A minibinder against the endonuclease YncB, swap by swap

Our starting design is a 66-residue minibinder, rich in acidic and aromatic side chains, that lays two helices against its target. That target is YncB, an endonuclease of the thermonuclease family from Hyphomicrobiales. Every structure and every verdict on binding here comes from computation, not from measurement.

The target reads: MLLRRPFRIRLAAALVAAALPLAAHAEAIDGDRIVIIDGDTVALPCVAPSKGCAEKIRFIDIDAPETFRPRCENERRVGLEAKARVAKLLRGATVYVERSGRKDRYGRTLANLTTADGDVGDVLVRGGLALPYRPGAEAKAARTAHWCGENL

The starting binder reads: QYDDYYDYFYELDQEFQEMIDIIFEIARIITYNNGGDEDDYEDLADDLVDDFQYYFYADNQYYYYQ

Predicted structure:
Amino acid sequence: MLLRRPFRIRLAAALVAAALPLAAHAEAIDGDRIVIIDGDTVALPCVAPSKGCAEKIRFIDIDAPETFRPRCENERRVGLEAKARVAKLLRGATVYVERSGRKDRYGRTLANLTTADGDVGDVLVRGGLALPYRPGAEAKAARTAHWCGENL
Amino acid sequence: QYDDYYDYFYELDQEFQEMIDIIFEIARIITYNNGGDEDDYEDLADDLVDDFQYYFYADNQYYYYQ
Repeated sequence: MLLRRPFRIRLAAALVAAALPLAAHAEAIDGDRIVIIDGDTVALPCVAPSKGCAEKIRFIDIDAPETFRPRCENERRVGLEAKARVAKLLRGATVYVERSGRKDRYGRTLANLTTADGDVGDVLVRGGLALPYRPGAEAKAARTAHWCGENL
Repeated sequence: QYDDYYDYFYELDQEFQEMIDIIFEIARIITYNNGGDEDDYEDLADDLVDDFQYYFYADNQYYYYQ
């Protein structure tokens, strides 16, 4: 009589346990293997070298100062600080990649990286090392003025 | 006060910029010889930089962590 109820409880617990591991298959990457390109752009490691083998990740809804062909010295300097902050967040960390399922016009995957310290893009914005991204020429000019002043 | 990553990327990005200047000059020569215009030049330069950028930073970051 009592054996039937313990058996049902054990069976239900086994099914729940089996389902939980399957639901936990989020992509995790060793942060030491992620290549930092810019404060808002990283590349995931290639297994074997081939043209275009590395997935480039563009962080969603932020814009970091440019270190490649910067518009002014201050933009380059803050861009280097942003890259350094990304390195501090990723090195020694387990990094979770959260893909949006979209790419930008340059073929970069729109995604976020998350560590135990939170979303990488959010850390940069709160630290003053990146700005919220808005599309369009007026928004781009405002971000440029933020780093470089209005007299470019 | 800088941390190790800032000084590391400062030096690395200067080396990268020198290589990029060469790549842009090569792209200009190739585009001009093929009768291309400024948009063709910028497209070629961006493609060459994109391919080179990954390998340049991957090789140098690999050293830093090894």

On the binder's first helix, Tyr5, Tyr6, Phe9 and Tyr10 lie along the target from Arg76 to Arg91, a mostly helical stretch, and Asp13 forms a salt bridge with target Lys83. Further along, binder Phe16, Ile20 and Phe24 meet the target loop carrying Phe68 and Arg69.

The second helix crosses the target's strands. Binder Asp50 pairs with target Lys56, while binder Gln53, Tyr54, Tyr57 and Ala58 cover a nonpolar patch that includes target Val35, Ile37 and Ala43. Binder Gln61 and Tyr65 both reach target Arg91. We compare each variant with the best design so far, which we call the template.

We begin with D13I and Q61M, and predicted binding is essentially unchanged. Isoleucine at 13 gives up the salt bridge to target Lys83, keeps Leu80 and adds packing on Thr67 and Phe68. Methionine at 61 loses the glutamine's hydrogen bonds to target Ile36 and Arg91 and finds no lasting partner. New salt bridges elsewhere, to target Arg105 and Lys140, may offset these losses. The template stays.

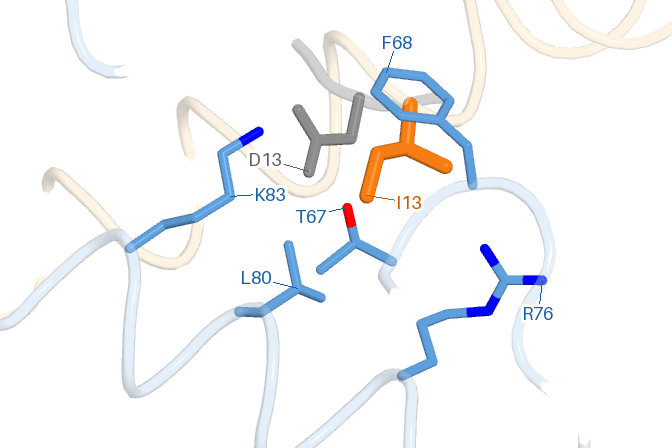
D13I beside target Thr67, Phe68, Leu80 and Lys83, with the old side chain in gray, the new one in orange and target residues in blue. Each close-up shows one of several predicted models, with close polar atoms joined by dashes; the text follows the consensus of the predictions, so the two can differ.

The variant with D13P and Y55F is predicted to bind far worse. It has no reliable placement on the target, so we have no new contacts to read. Proline cannot replace the aspartate's salt bridge to target Lys83, and it lacks the backbone NH that a helix relies on. That makes it a likelier culprit than the swap at binder Tyr55, which only grazes target Cys53.

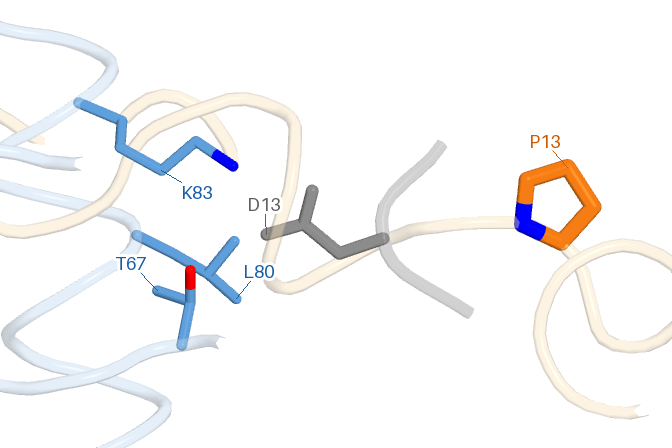
D13P near target Thr67, Leu80 and Lys83, with the variant laid onto the template's pose.

Next come Q17Y and Q61N, which leave predicted binding about where it was. Binder Gln17 only brushes the target's Phe68 loop, whereas tyrosine packs against and hydrogen-bonds to both Thr67 and Phe68. The shorter asparagine at 61 exchanges its contacts with target Val35, Ile36 and Arg91 for a hydrogen bond to the Ile34 backbone. Gains and losses may cancel, and neither swap is kept.

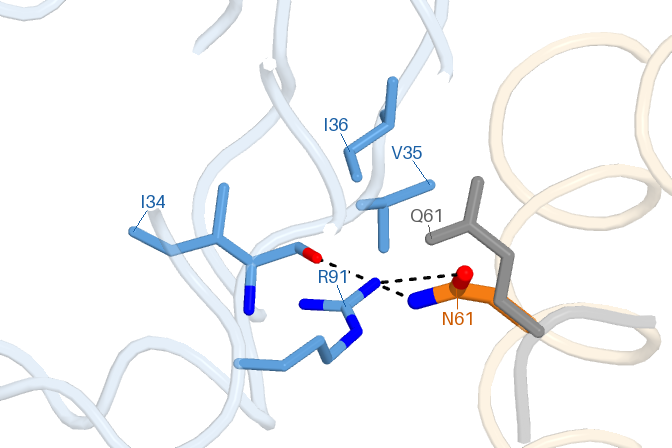
Q61N with target Ile34, Val35, Ile36 and Arg91.

Y55F alone makes no appreciable difference to predicted binding and is not adopted. With or without its hydroxyl, the ring only skims the target loop around Cys53. This supports our suspicion that the proline causes the trouble when the two swaps come together.

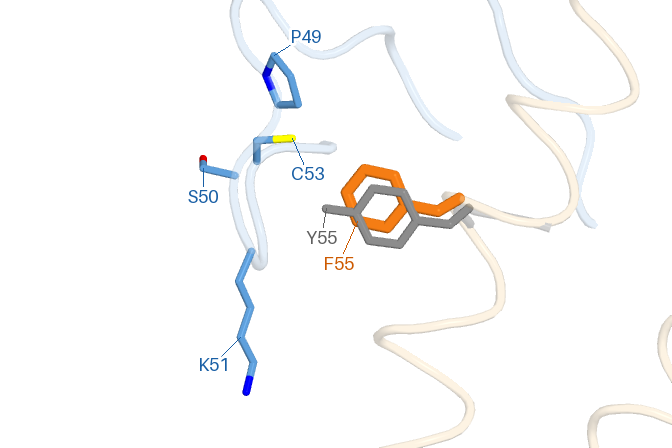
Y55F next to target Pro49, Ser50, Lys51 and Cys53.

With D50P, the design is expected to bind about as well as the template, which we retain. The salt bridge to target Lys56 disappears and proline makes no stable contact in its place, while the first helix picks up packing on target Arg77 and Phe68. The salt bridge seems dispensable here, though the contacts do not tell us why this helix tolerates a proline.

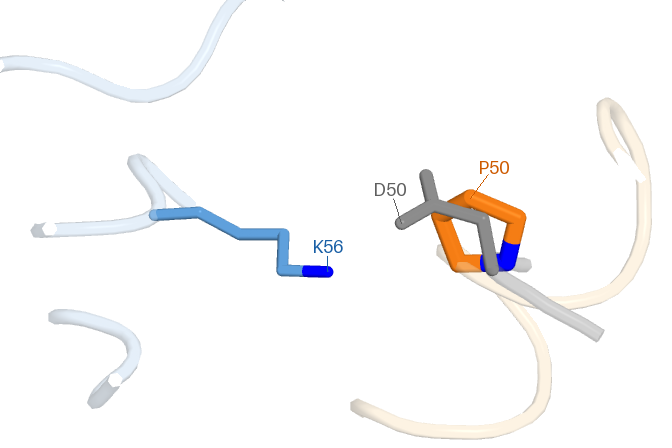
D50P opposite target Lys56.

Now take F9S with Q17E, a pair predicted to strengthen binding greatly. Binder Phe9 rests against target Ile36, Lys83 and Ala84, and serine replaces that packing with a hydrogen bond to Lys83. Glutamate at 17 settles against target Phe68 and hydrogen-bonds to the backbone of Arg69, where glutamine made only glancing contact.

The effects spread. Binder Tyr5 leaves target Lys88 and Arg91 for Lys83, and binder Gln53 and Gln61 gain hydrogen bonds to target Lys56 and the Ile34 backbone, respectively. Perhaps removing a bulky ring lets both helices seat more comfortably, but we cannot divide the credit between the swaps. Both enter the template.

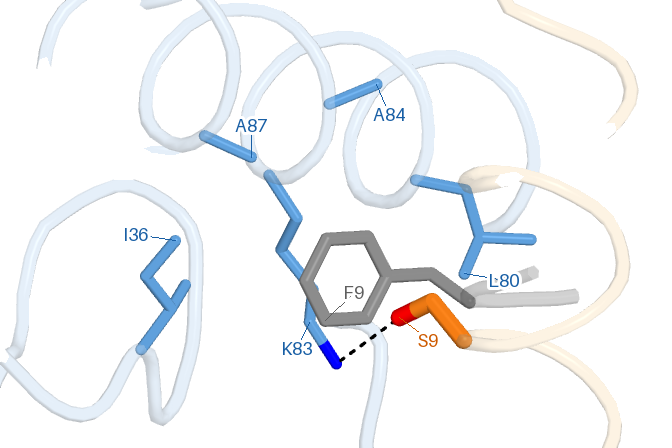
F9S among target Ile36, Leu80, Lys83, Ala84 and Ala87.

On this new template, Y5M plus Y65F is expected to hurt badly. Binder Tyr5 lies over target Lys83, Ala84 and Ala87, and binder Tyr65 contacts target Asp32 and Arg91. With one ring replaced by a flexible chain and the other stripped of its hydroxyl, no convincing bound arrangement emerges. These tyrosines may hold down the two ends of the binder, although this variant cannot separate their roles.

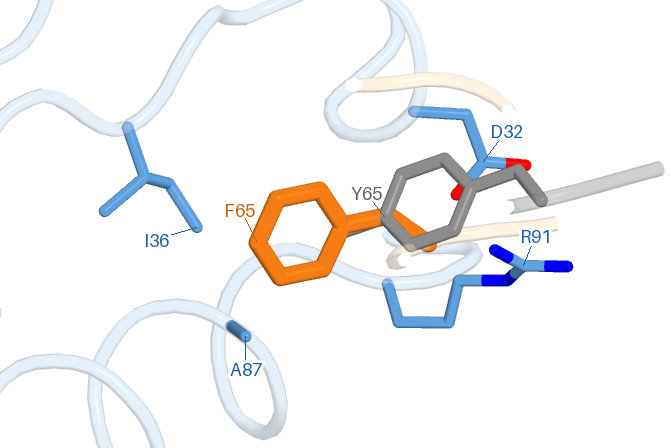
Y65F near target Asp32, Ile36, Ala87 and Arg91, with the variant superimposed on the template's pose.

Combining I20L and A58F sharply reduces predicted binding, and again the binder cannot be placed with confidence. In the template, Ile20 touches target Phe68 and Ala58 sits against target Val35. A phenyl ring may not fit where a methyl group does, or leucine's different branching may suit the loop poorly. Either swap could be responsible.

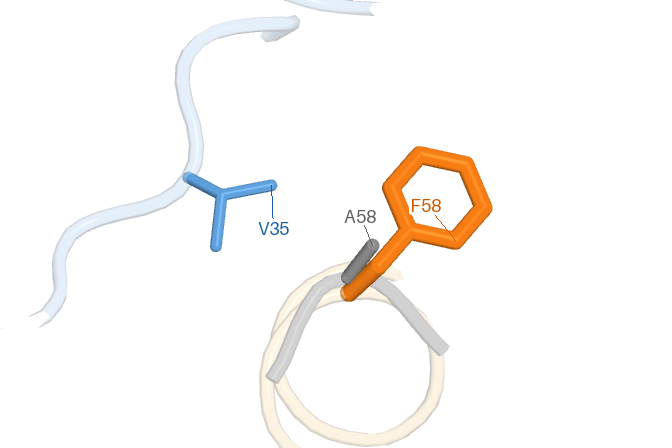
A58F facing target Val35.

The single swap D51E is predicted to bind better. Binder Asp51 already leans on target Lys51. Glutamate keeps that contact and adds a hydrogen bond to the backbone of target Gly52, while binder Tyr54 gains packing on target Pro45. The charge is the same, so the likely advantage is reach, with an extra methylene bringing the carboxylate up to the loop. We carry Glu51 forward.

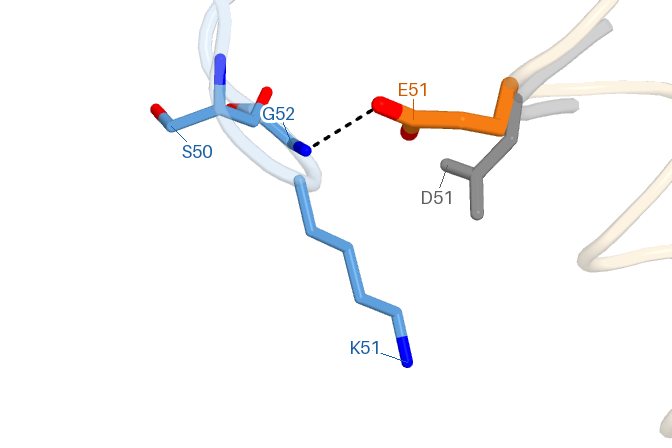
D51E alongside target Ser50, Lys51 and Gly52.

F16M together with Y65F is expected to give a weaker binder. Neither side chain at 16 holds a steady contact here. Phenylalanine at 65 stays on target Arg91 but loses Asp32, and binder Gln61 trades its hydrogen bond to target Ile34 for packing on Ile36. The visible losses cluster near position 65, which hints at a cause without isolating it.

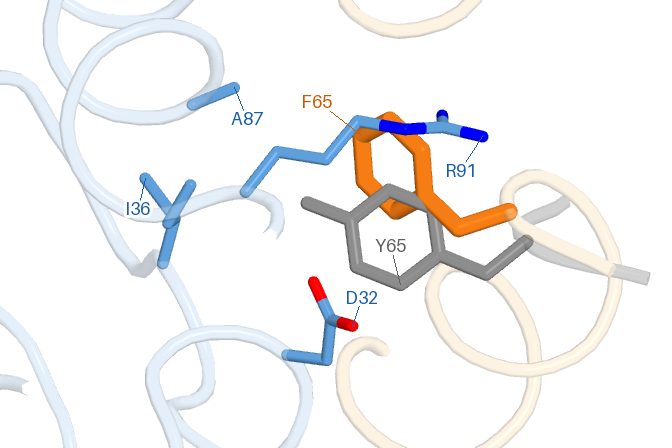
Y65F with target Asp32, Ile36, Ala87 and Arg91.

Pairing D47E with E51D is predicted to weaken binding. Binder position 47, previously unengaged, now forms a salt bridge with target Lys51. Meanwhile, going back to aspartate at binder position 51 loses the hydrogen bond to target Gly52, and binder Tyr54 lets go of target Pro45. The new charge pair apparently cannot make up for the shorter reach.

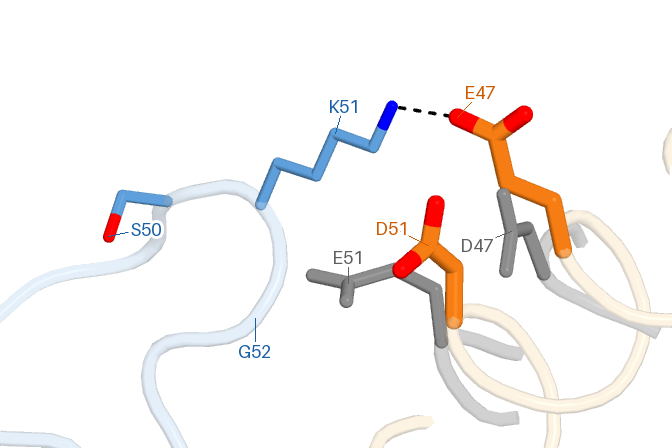
E51D and D47E by target Ser50, Lys51 and Gly52.

Here is Y65F by itself, and predicted binding is reduced. The ring still lies against target Arg91, with a backbone hydrogen bond as well, but the contact with target Asp32 is gone. Since only a hydroxyl has been removed, we can infer that this polar tip matters, probably by extending the side chain to the aspartate.

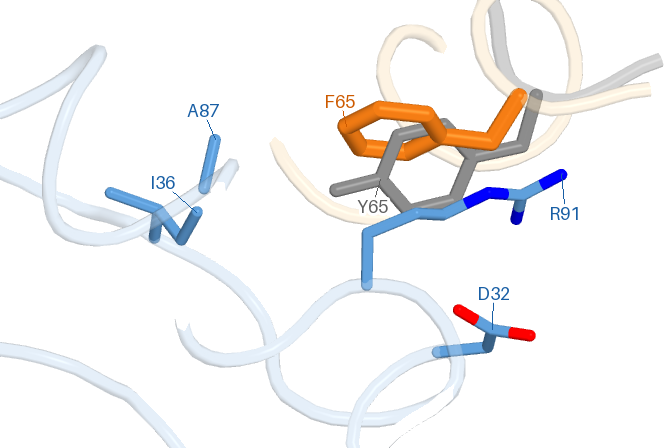
The lone Y65F swap amid target Asp32, Ile36, Ala87 and Arg91.

We turn to D43E and D59Y, which together are expected to help. Both lie on the binder's second helix, and neither position makes a persistent contact with the target before or after, so the contacts do not explain the gain. Glutamate and tyrosine generally suit a helix better than aspartate does, but a steadier helix is only a conjecture. Both swaps join the template.

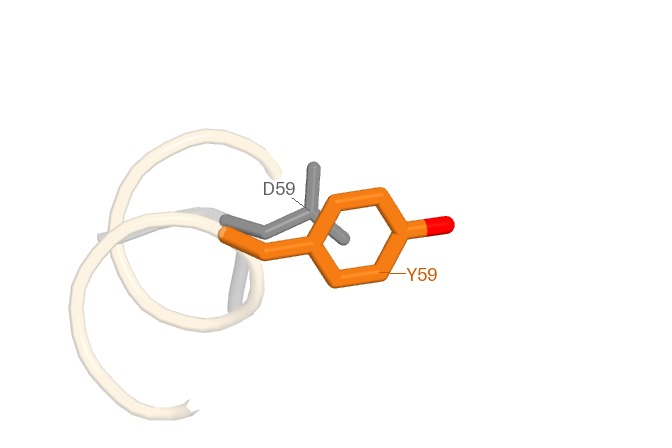
D59Y, with no target residue near enough to be drawn.

When F16M and Y65F are made on this updated template, the variant is predicted to bind worse. Methionine at 16 does reach target Phe68 this time. However, position 65 again loses target Asp32, and binder Tyr5 slips off target Lys83. Whatever the methionine offers, it does not seem to repay the missing hydroxyl.

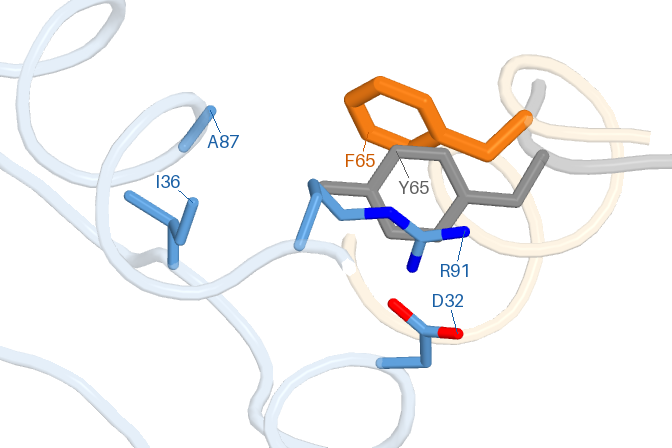
Y65F and the surrounding target residues Asp32, Ile36, Ala87 and Arg91.

Y10K leaves predicted binding much the same, so the template is unchanged. Binder Tyr10 rests on target Arg76 and Leu80, and lysine keeps only Leu80, presumably through the hydrocarbon part of its chain. Neither the aromatic ring nor the contact with the arginine appears essential.

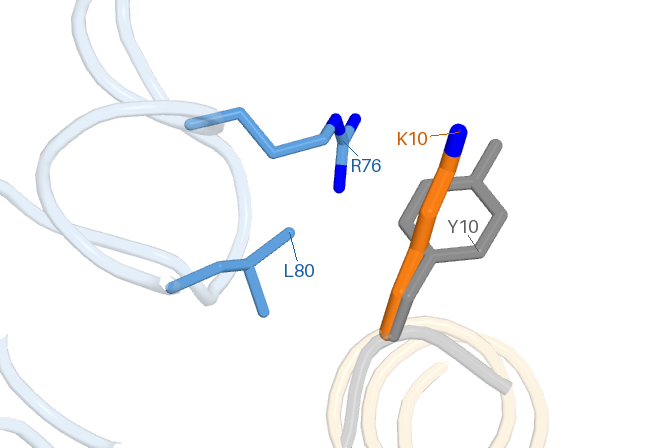
Y10K against target Arg76 and Leu80.

One position earlier, S9E is predicted to weaken binding severely. Serine's hydrogen bond to target Lys83 becomes a salt bridge with added packing, which sounds attractive. Yet on the other helix, binder Gln61 loses its hydrogen bond to target Ile34 and binder Tyr65 loses target Asp32. A larger residue at 9 may disturb how the helices sit, which would also fit our earlier result on replacing phenylalanine. It also puts another negative charge one turn from binder Asp13.

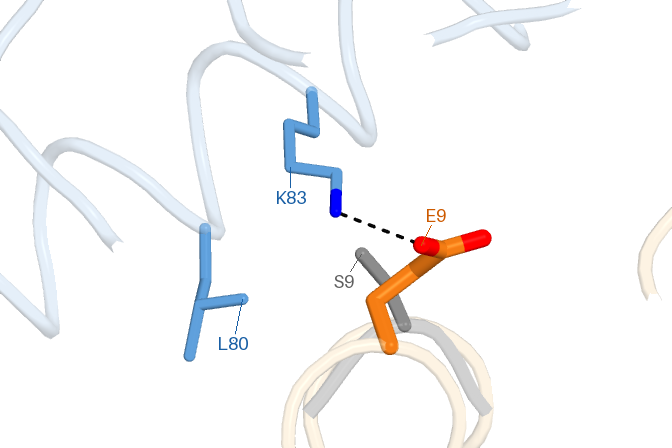
S9E beside target Leu80 and Lys83.

The variant carrying Y10K and F16M is expected to be a weaker binder. Lysine again keeps target Leu80 and drops Arg76, while binder Met16 and Tyr57 both gain contact with target Phe68. Because Y10K alone is neutral, suspicion falls on F16M or on the combination. The contacts themselves offer no clear reason.

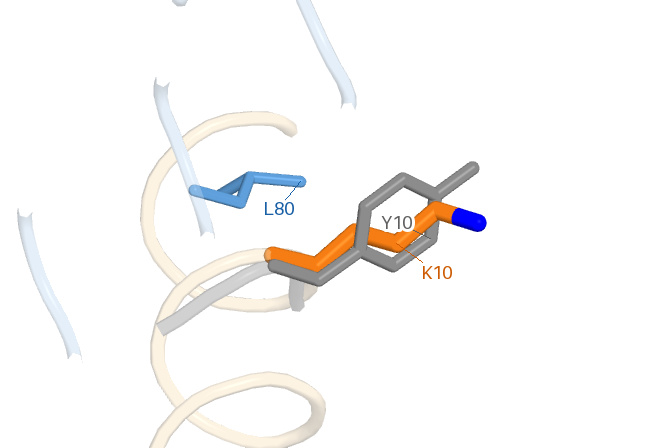
Y10K with target Leu80, the old binder laid onto the new pose.

With F16L and Y57R, predicted binding is reduced. Leucine at 16, like the phenylalanine, has no regular partner on the target. Arginine at 57 keeps the tyrosine's contact with target Ile37 but brings a positive charge close to target Lys83. The second helix also loses hydrogen bonds to target Lys56 and packing on Val35, despite new polar contacts with target Lys51 and Asp32. Repulsion is a plausible cause, though the leucine may contribute.

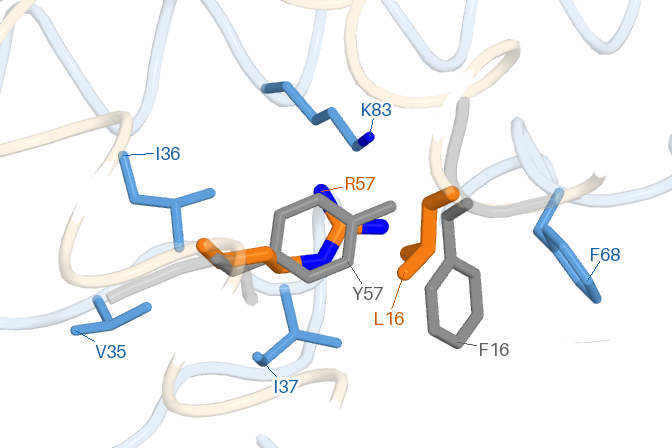
Y57R and F16L with target Val35, Ile36, Ile37, Phe68 and Lys83.

The best design overall therefore carries F9S, Q17E, D43E, D51E and D59Y. It is predicted to bind far better than the starting design, and its interface is modelled with confidence.

Its sequence is: QYDDYYDYSYELDQEFEEMIDIIFEIARIITYNNGGDEDDYEELADDLVDEFQYYFYAYNQYYYYQ

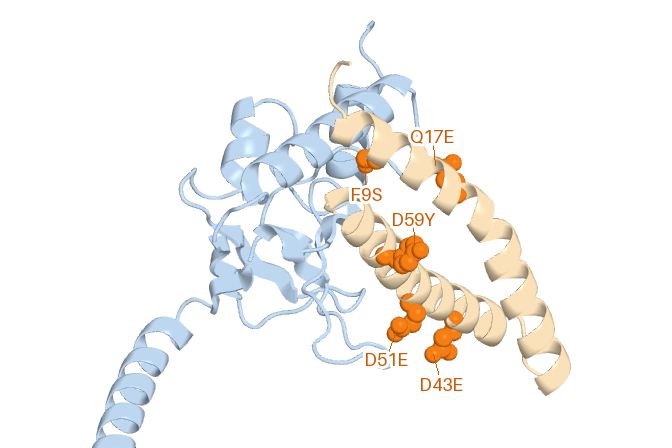
The whole final complex, with the target in pale blue, the binder in pale orange and the side chains that differ from the start as orange spheres.

So what does this target want? Along the binder's first helix, the predictions favor a small polar serine at 9, facing target Lys83. Around it, binder Tyr5 and Tyr6 cover the target helix and Asp13 supplies the salt bridge, while position 10 accepts tyrosine or lysine. At the target's Phe68 loop, the favored design uses Ile20 for packing and Glu17 for a hydrogen bond to the backbone, although the glutamate's benefit is never separated from the serine's.

Along the second helix, the predictions favor glutamate at 51, long enough to reach target Gly52, and tyrosine at 65, with its hydroxyl intact, against target Asp32 and Arg91. Between them, binder Tyr54, Tyr57 and Ala58 cover the nonpolar strand surface, and Gln61 hydrogen-bonds to the target backbone. Away from the interface, binder Glu43 and Tyr59 are favored as a pair.

The predictions argue most directly against glutamate at 9, aspartate at 51 and phenylalanine at 65. With less certainty, because these swaps come in pairs, they also discourage proline at 13, bulk at 58, positive charge at 57, and replacing binder Tyr5, Phe16 or Ile20. Even beside this target's lysines, an added salt bridge does not ensure better predicted binding, and the side chain's size and reach appear to matter as much as its charge.